# Nanobody variants against the copper chaperone PCu(A)C

The target is the copper chaperone PCu(A)C from Streptomyces.

Target sequence: MSARPSRAARRPLAAVACGAALTLALGACSSSGDDGGAGGGKGKGTASDSSRPQLKISGAYVPQPPTDKMAGGFLTVRNSGGTADELTSVSSDVAGEVEIHRTVKQRMEKVDSLRVPAHGTLTLGRGGNHLMLMDLERKPVKGQTVTFVLHFAESGSVTVKAPVEATNYTPEK

Starting nanobody, numbered sequentially rather than by an antibody scheme: QLQLVESGGGLVQAGGSMRLSCAASRNVNDDLMGWHRQAPGKQRELVAKIYGGDTEYADSVKGRFTISRDNTKNTVYLQMNSLKVEDTAVYYCAAFDFVLFTAYWGQGTQVTVSS

This is the structural model for those sequences.
């Protein structure tokens, strides 16, 4: 109630103190983004959060490979944030090395990184960008799960579980 | 989209040698290439496969058969030595495309080993 919490315009003005009015969600000292008071709410919390990469990984899977030496890996990275990120390396529990590949004119090539655009998506899928799992320590078999650790330049590490699917599996859209 | 054409089959006496070729319609350096065979009344079986510098063979042909390739000609070979009557089969070239994750097959070439 003090100077911080509440700023009632109805008061004859003595109240504003370093107040606490607006808040909350975006200035979150406390609560949970509550509090208003203090300052303009809009500019602070929300802008800071939305300016960074905000990644969500979905659709991860590994087709059962036709060999025990290597396998493919697929997933989608959605970035709802205002800054791009980069997928810079990947590791897996089943492979000695995971390469990041792009496809240009139906030829794959290893790359050092793939960009995740601000407000955009990086798709690793058949005929496109993908992971290549090399030096397999065990052959992925349908029904098993493979763990990937994705390393992003800005967001750090993200762990995902990828089911092993049939070799000819195609995700539903 | 990818076409594979086998050649080099025919009749050969037991103990002899023969080389099969598989011509691809595009560069296959990044593909898993292989030879399979199907004898009359039997299931198709892997004979040999190659990816990069790595090769793998069925136990029944180890030490007798060699898979190789010439990347400048988009061609994969199967050198078959010390042939036995049980090597008689139709031999198929296969490719697995790691971009599309799809398999492609040739039409096959007959190898007949006479005693």
């Amino acid at each position: 109630m003090s100077a911080r919490p509440s700023r009632a315009a109805r008061r004859p003005l003595a109240a504003v103190a370093c107040g606490a009015a607006l808040t909350l969600a975006l200035g979150a000292c406390s609560s949970s983004g509550d509090d208003g008071g203090a300052g303009g709410g809009k500019g602070k919390g929300t802008a800071s959060d939305s300016s960074r990469p905000q990644l969500k990984i979905s659709g991860a899977y590994v087709p059962q490979p036709p060999t025990d030496k290597m396998a493919g890996g697929f997933l989608t990275v959605r970035n709802s944030g205002g800054t791009a990120d980069e997928l810079t390396s990947v590791s897996s529990d089943v492979a000695g090395e995971v390469e990041i590949h792009r496809t240009v004119k139906q030829r794959m090539e290893k790359v050092d990184s793939l960009r995740v655009p601000a407000h955009g998506t990086l798709t690793l899928g058949r005929g496109g960008n993908h992971l290549m799992l090399m030096d397999l320590e065990r052959k992925p078999v349908k029904g098993q799960t493979v763990t990937f650790v994705l390393h992003f330049a800005e967001s750090g590490s993200v762990t995902v579980k990828a089911p092993v699917e049939a070799t000819n599996y195609t995700p539903e859209k | 989209q990818l076409q594979l054409v086998e050649s080099g089959g025919g009749l050969v006496q037991a103990g002899g040698s023969m080389r099969l070729s598989c011509a691809a319609s595009r560069n296959v350096n990044d593909d898993l290439m292989g030879w399979h065979r199907q004898a009359p009344g039997k299931q198709r079986e892997l004979v040999a496969k190659i990816y990069g510098g790595d090769t793998e063979y069925a136990d029944s042909v180890k030490g007798r058969f060699t898979i190789s390739r010439d990347n400048t000609k988009n061609t994969v070979y199967l050198q078959m030595n010390s042939l036995k009557v049980e090597d008689t089969a139709v031999y198929y070239c296969a490719a697995f495309d790691f971009v599309l994750f799809t398999a492609y097959w040739g039409q096959g070439t007959q190898v007949t080993v006479s005693s």

Every structure and binding outcome here is a prediction from a computer model, and none has been measured.

## F96L

What happens when leucine replaces the binder's F96, a CDR3 residue that rests against the target's P66 and T167?

Predicted affinity decreases sharply relative to the parent sequence, meaning the best design so far, and the change is dropped. The model cannot place this mutant reliably. Leucine is still hydrophobic, so the loss suggests that the size or flat face of the ring matters.

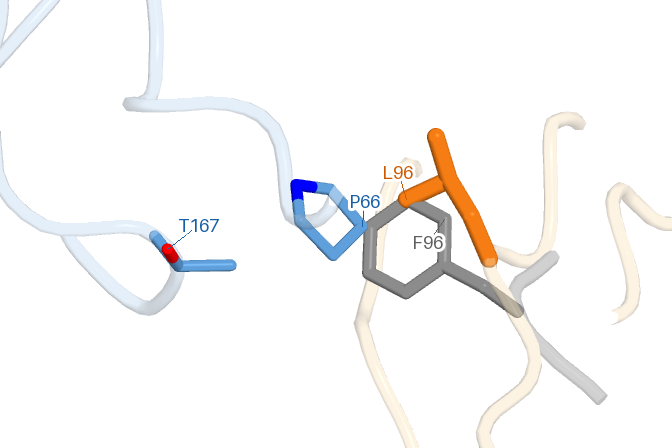
F96L, with the old side chain in gray, the new one in orange, and target residues P66 and T167 in blue. Only one of the repeated predictions is pictured each time, with dashes for its possible hydrogen bonds; only those that persist from model to model count as bonds in the text.

## L32H

In the binder's CDR1, L32 touches the target's loop residues P66 and T67. How does histidine fare there?

The mutant ranks about level with the parent sequence, which stays in place. H32 touches P66 but not T67. Elsewhere, the backbone of binder A103 gains a hydrogen bond to target N168, while binder V99 loses contact with target M108. These small shifts may offset one another.

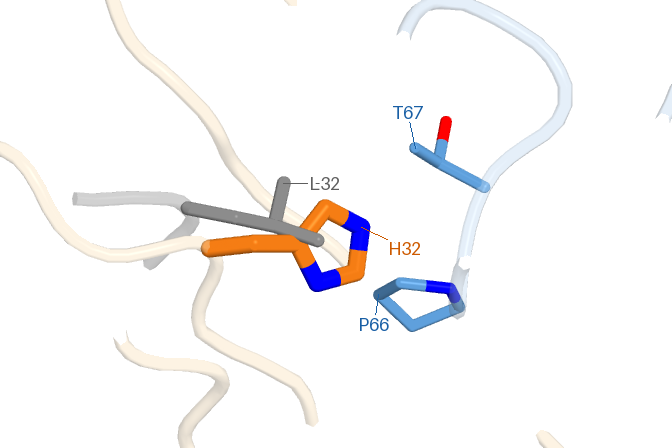
L32H beside target residues P66 and T67.

## F98G

The binder's F98, in CDR3, sits among the target's methionines M70, M108 and M132. What follows from changing it to glycine?

By the model, this mutant is far less likely to bind, and F98 stays. No dependable structure of the complex emerges. Methionine's flexible, sulfur-bearing side chain packs well against aromatic rings, so glycine probably leaves a gap, and it may also loosen the loop.

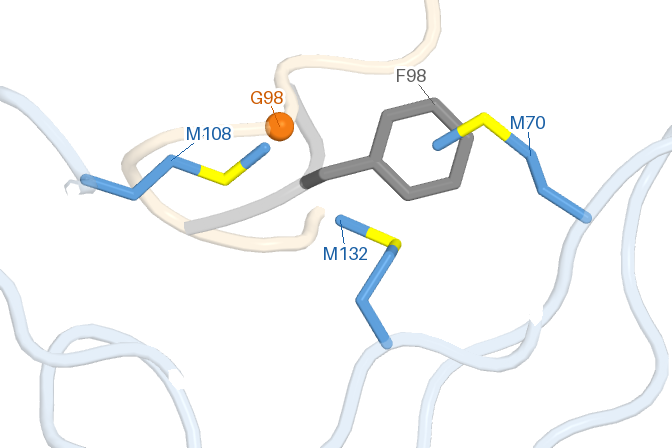
F98G with the target's M70, M108 and M132.

## E56D

E56, in the binder's CDR2, lies near the target's D68, and both are negatively charged. What does aspartate do here?

Computed binding is essentially unchanged, so the parent sequence keeps E56. The shorter D56 has no lasting contact with the target. Since drawing the charge back brings no clear benefit, the repulsion is probably minor.

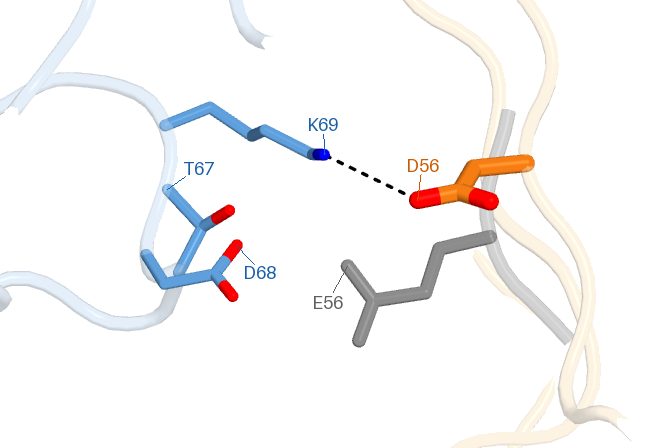
E56D near target residues T67, D68 and K69.

## F101V

The binder's F101, in CDR3, lies against the target's strand residues G72 and F74, and its backbone hydrogen-bonds to target R126. How does valine compare?

It ranks far worse and is discarded. The model finds no convincing arrangement for the pair. Because glycine has no side chain, G72 likely leaves room for a ring to settle beside F74, a space that short, branched valine would fill poorly.

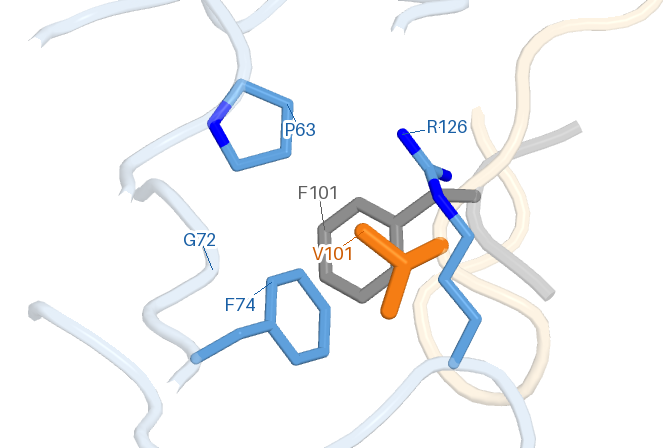
F101V with target residues P63, G72, F74 and R126.

## F98H

What if histidine takes the place of binder F98 against the target's M70, M108 and M132?

The change is computed to be strongly unfavorable and is not kept. With the binder's placement uncertain, there are no new contacts to inspect. Histidine is aromatic but smaller and more polar than phenylalanine, which suggests that these methionines call for hydrophobic bulk and that a ring alone is insufficient.

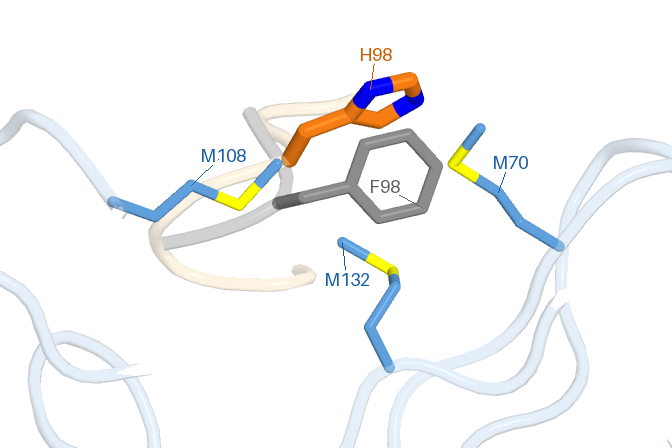
F98H among the target's M70, M108 and M132.

## F96M

How does methionine perform in place of binder F96, whose ring meets the target's P66 and T167?

Computed binding goes down steeply, leaving the parent sequence as it is. As with leucine, the model settles on no trustworthy complex. Proline often stacks against aromatic faces, and losing that interaction would explain why neither hydrophobic substitute serves.

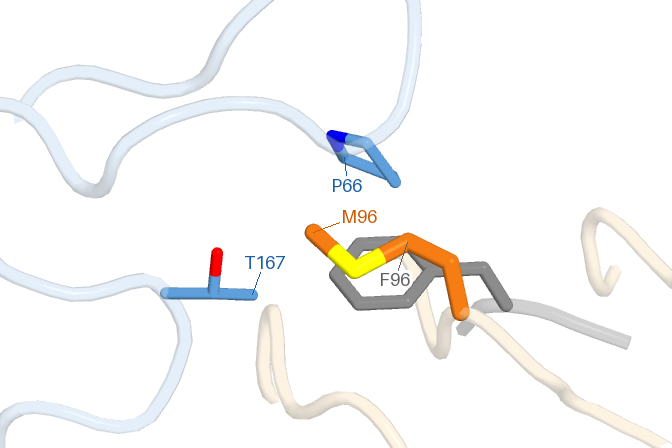
F96M next to target residues P66 and T167.

## F101L

Binder F101 covers the target's G72 and F74 while its backbone bonds to target R126. What is the effect of leucine here?

Predicted affinity decreases, though less severely than with valine, and F101 remains. The modelled placement is again unreliable. Leucine's longer reach may replace more of the ring's bulk than valine does, while still lacking its broad, flat surface.

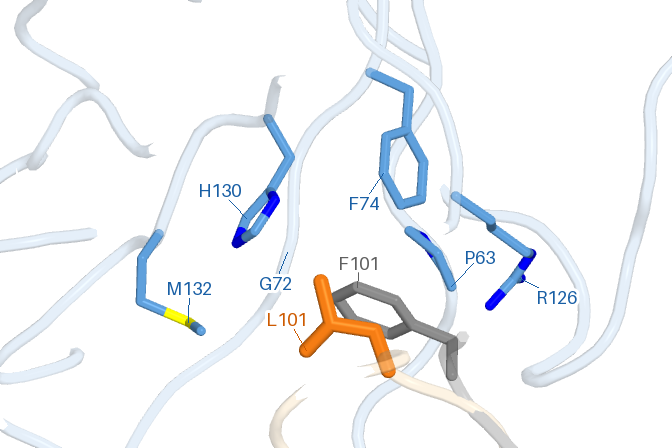
F101L with the target's P63, G72, F74, R126, H130 and M132.

## V28I

V28, in the binder's CDR1, makes no consistent contact with the target. What comes of changing it to isoleucine?

The ranking hardly moves, and the change is not carried forward. I28 also stays clear of the target, so its extra carbon presumably adds nothing to the interface.

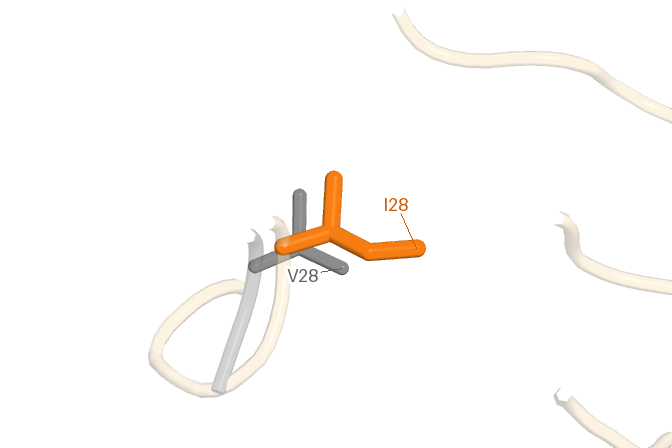
V28I, with no target residue close enough to be drawn.

## L100R

The binder's L100, in CDR3, hydrogen-bonds through its backbone to the target's R126. How does the model respond to arginine at this position?

The mutant is predicted to be about as likely to bind as the parent sequence, which keeps L100. R100 preserves the backbone bond, and binder F101 adds contacts with target A71 and M132. A position that works through its main chain can plausibly accept very different side chains, even a positive one near R126.

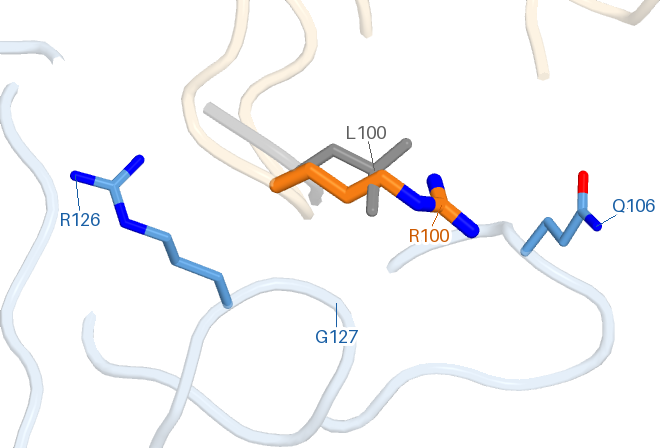
L100R alongside target residues Q106, R126 and G127.

## V99Y

In CDR3, binder V99 touches the target's T103, M108 and G127, and its main chain hydrogen-bonds to that of G127. What does tyrosine make of this site?

Predicted affinity holds roughly steady, so V99 stays. Y99 keeps the T103 and G127 interactions, trades M108 for target Q106, and adds a hydrogen bond to the G127 backbone. Binder F98 also loses M108, while binder F101 reaches target M132 and the backbone of binder A103 bonds to target N168. The gains and losses appear to balance.

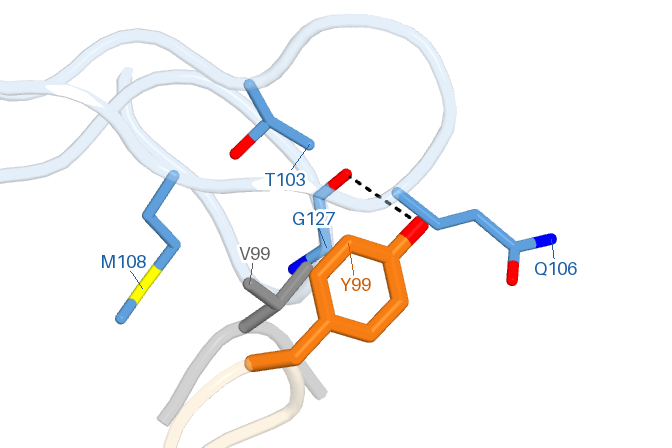
V99Y with target residues T103, Q106, M108 and G127.

## T102I

T102, in the binder's CDR3, has no stable partner on the target. What happens when it becomes isoleucine?

Computed binding goes up, and this mutant becomes the parent sequence. I102 nestles against the target's R126 and N168. Binder F101 gains target M132 and the backbone of binder A103 bonds to N168, although binder V99 loses target M108. Those secondary shifts also occur in mutants that rank level, so the likelier cause is isoleucine's own nonpolar packing along the carbon portions of R126 and N168.

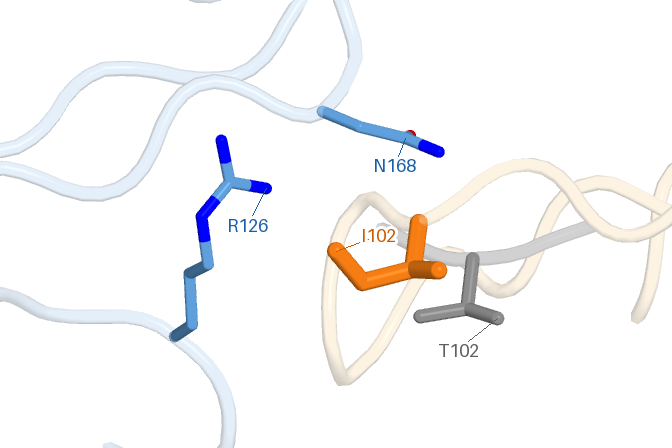
T102I beside the target's R126 and N168.

## A103E

With T102I in place, the backbone of the binder's CDR3 residue A103 hydrogen-bonds to target N168. How does glutamate fare there?

The mutant ranks far below the parent sequence and is set aside. The model gives no reliable complex, so contacts cannot explain the drop. One possibility is that the charged group is partly buried near target T167 with nothing to compensate it.

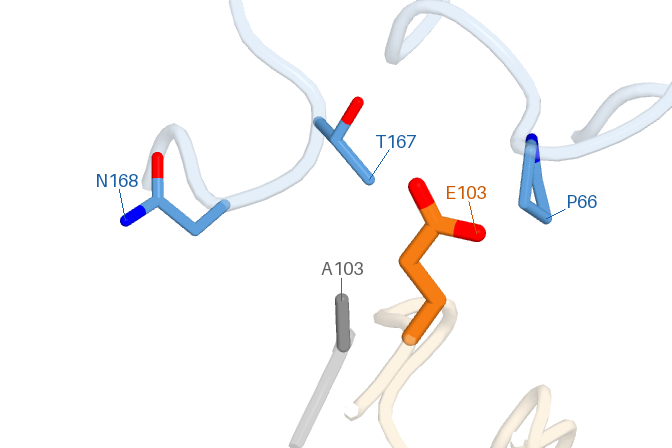
A103E with target residues P66, T167 and N168.

## A103V

What if binder A103, with its backbone bond to target N168, becomes valine instead?

The change is computed to be about neutral and is not adopted. V103 retains the bond and now touches target T167. A nonpolar side chain seems to fit here, but valine may bury too little additional surface to matter.

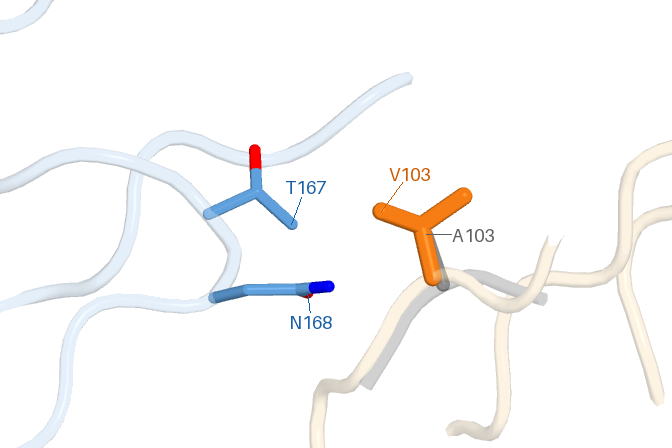
A103V next to the target's T167 and N168.

## D97N

The binder's D97 lies between F96 and F98 in CDR3 and has no persistent target contact. What does asparagine do in its place?

Predicted affinity increases, and D97N joins T102I in the parent sequence. N97 has no persistent contact either, so the contacts do not explain the gain. Removing a negative charge while keeping a similar shape might favor the loop's bound conformation or ease its approach to the target.

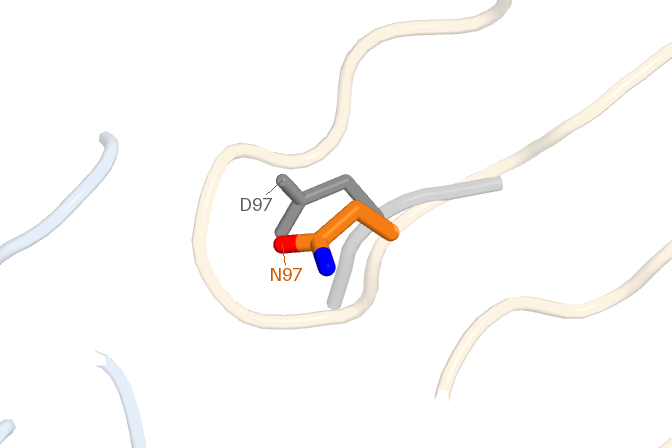
D97N, with no target residue near enough to show.

## A103L

Binder A103 still meets the target through its backbone bond to N168. How does leucine compare?

By the model, this mutant is more likely to bind, and A103L is carried forward. L103 keeps the bond and leans on target T167. Binder L32 also picks up target T67, and the backbone of binder F98 gains a hydrogen bond to target H130. Valine touches T167 too, so leucine's longer reach may seat the loop better. The comparison is imperfect, because the valine mutant lacks D97N.

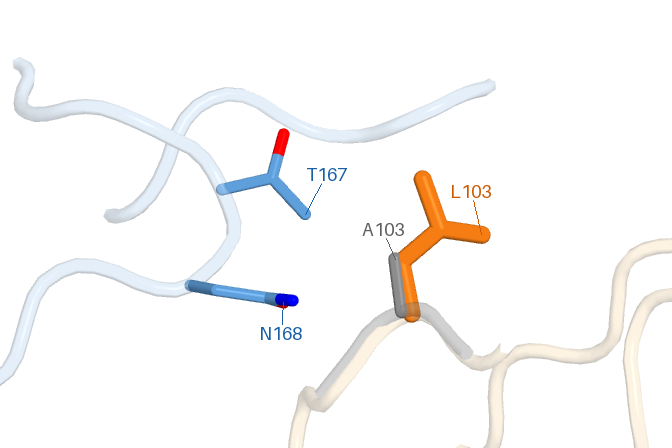
A103L beside target residues T167 and N168.

## D30L

In the current parent sequence, the CDR1 residue D30 only grazes the target's R107. What results from changing it to leucine?

Computed binding stays about where it is, and D30 is retained. L30 lies more fully against R107, but that packing may merely replace a weak attraction between opposite charges.

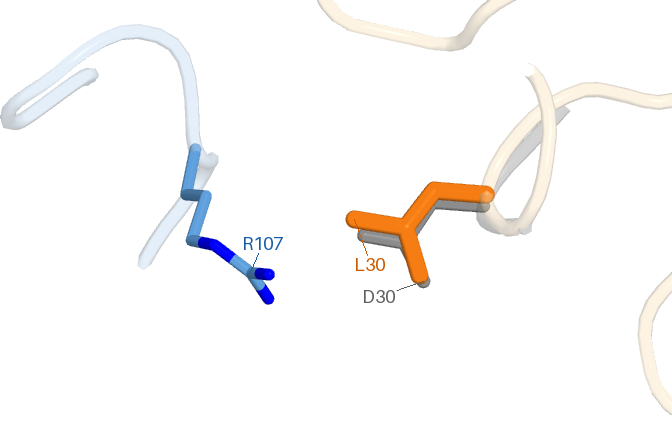
D30L with the target's R107.

## F98M

Binder F98 now combines its contacts with target M70, M108 and M132 with a backbone bond to target H130. How does methionine fare in this position?

The mutant ranks worse, and the parent sequence keeps F98. M98 still touches M70 and M108 but loses M132 and the H130 bond, and binder L32 parts from target P66. The penalty is milder than those of glycine and histidine in the starting design. Hydrophobic bulk probably does part of the job, with the phenyl ring filling the site more completely.

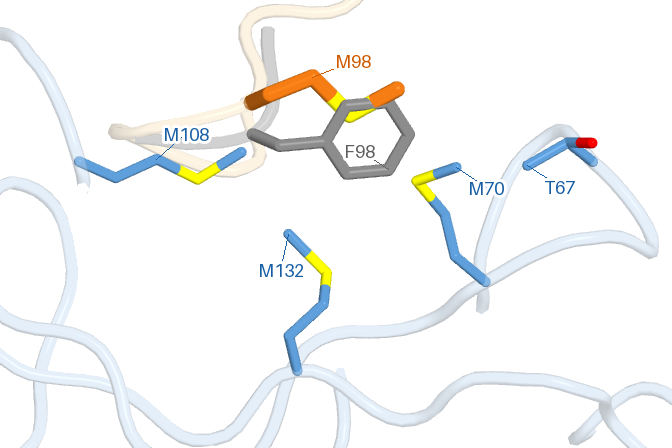
F98M with target residues T67, M70, M108 and M132.

## T102I, D97N and A103L together

The best design overall carries these three changes and ranks far better than the start, with a confidently modelled interface.

Final sequence: QLQLVESGGGLVQAGGSMRLSCAASRNVNDDLMGWHRQAPGKQRELVAKIYGGDTEYADSVKGRFTISRDNTKNTVYLQMNSLKVEDTAVYYCAAFNFVLFILYWGQGTQVTVSS

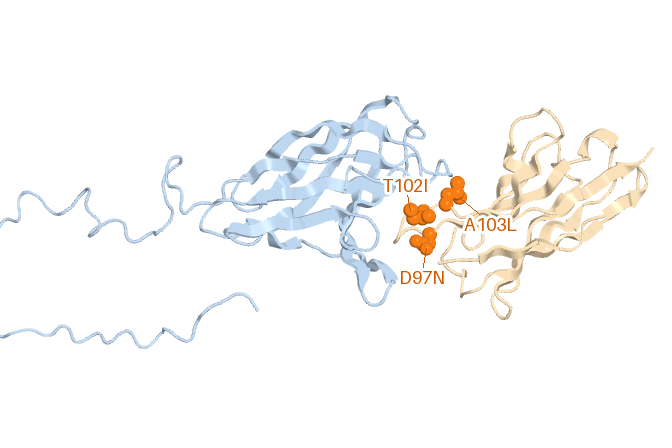
The whole final complex, with the target in pale blue, the binder in pale orange, and the side chains changed by D97N, T102I and A103L as orange spheres.

## What this target wants from a binder

The predictions favor an interface carried by CDR3 and anchored by phenylalanines. Binder F96 lies on target P66 and T167, binder F98 sits among target M70, M108 and M132, and binder F101 covers the target strands around G72 and F74. Next to these anchors, the model prefers sizeable aliphatic side chains: isoleucine at 102 against target R126 and N168, and leucine at 103 against target T167. It also prefers asparagine to aspartate at 97, for reasons the contacts leave open.

Backbone hydrogen bonds link binder positions 98, 99, 100 and 103 to target H130, G127, R126 and N168, respectively. Side chains at 99 and 100 appear to have some freedom, with tyrosine tolerated at the former and arginine at the latter. Outside CDR3, binder L32 and Y51 touch the target loop from P66 to M70, though Y51 is untested, and the changes tried at binder positions 28, 30, 32 and 56 make little difference.

The predictions argue against glutamate at 103 and against replacing any of the anchoring phenylalanines with a smaller, more polar or nonaromatic residue.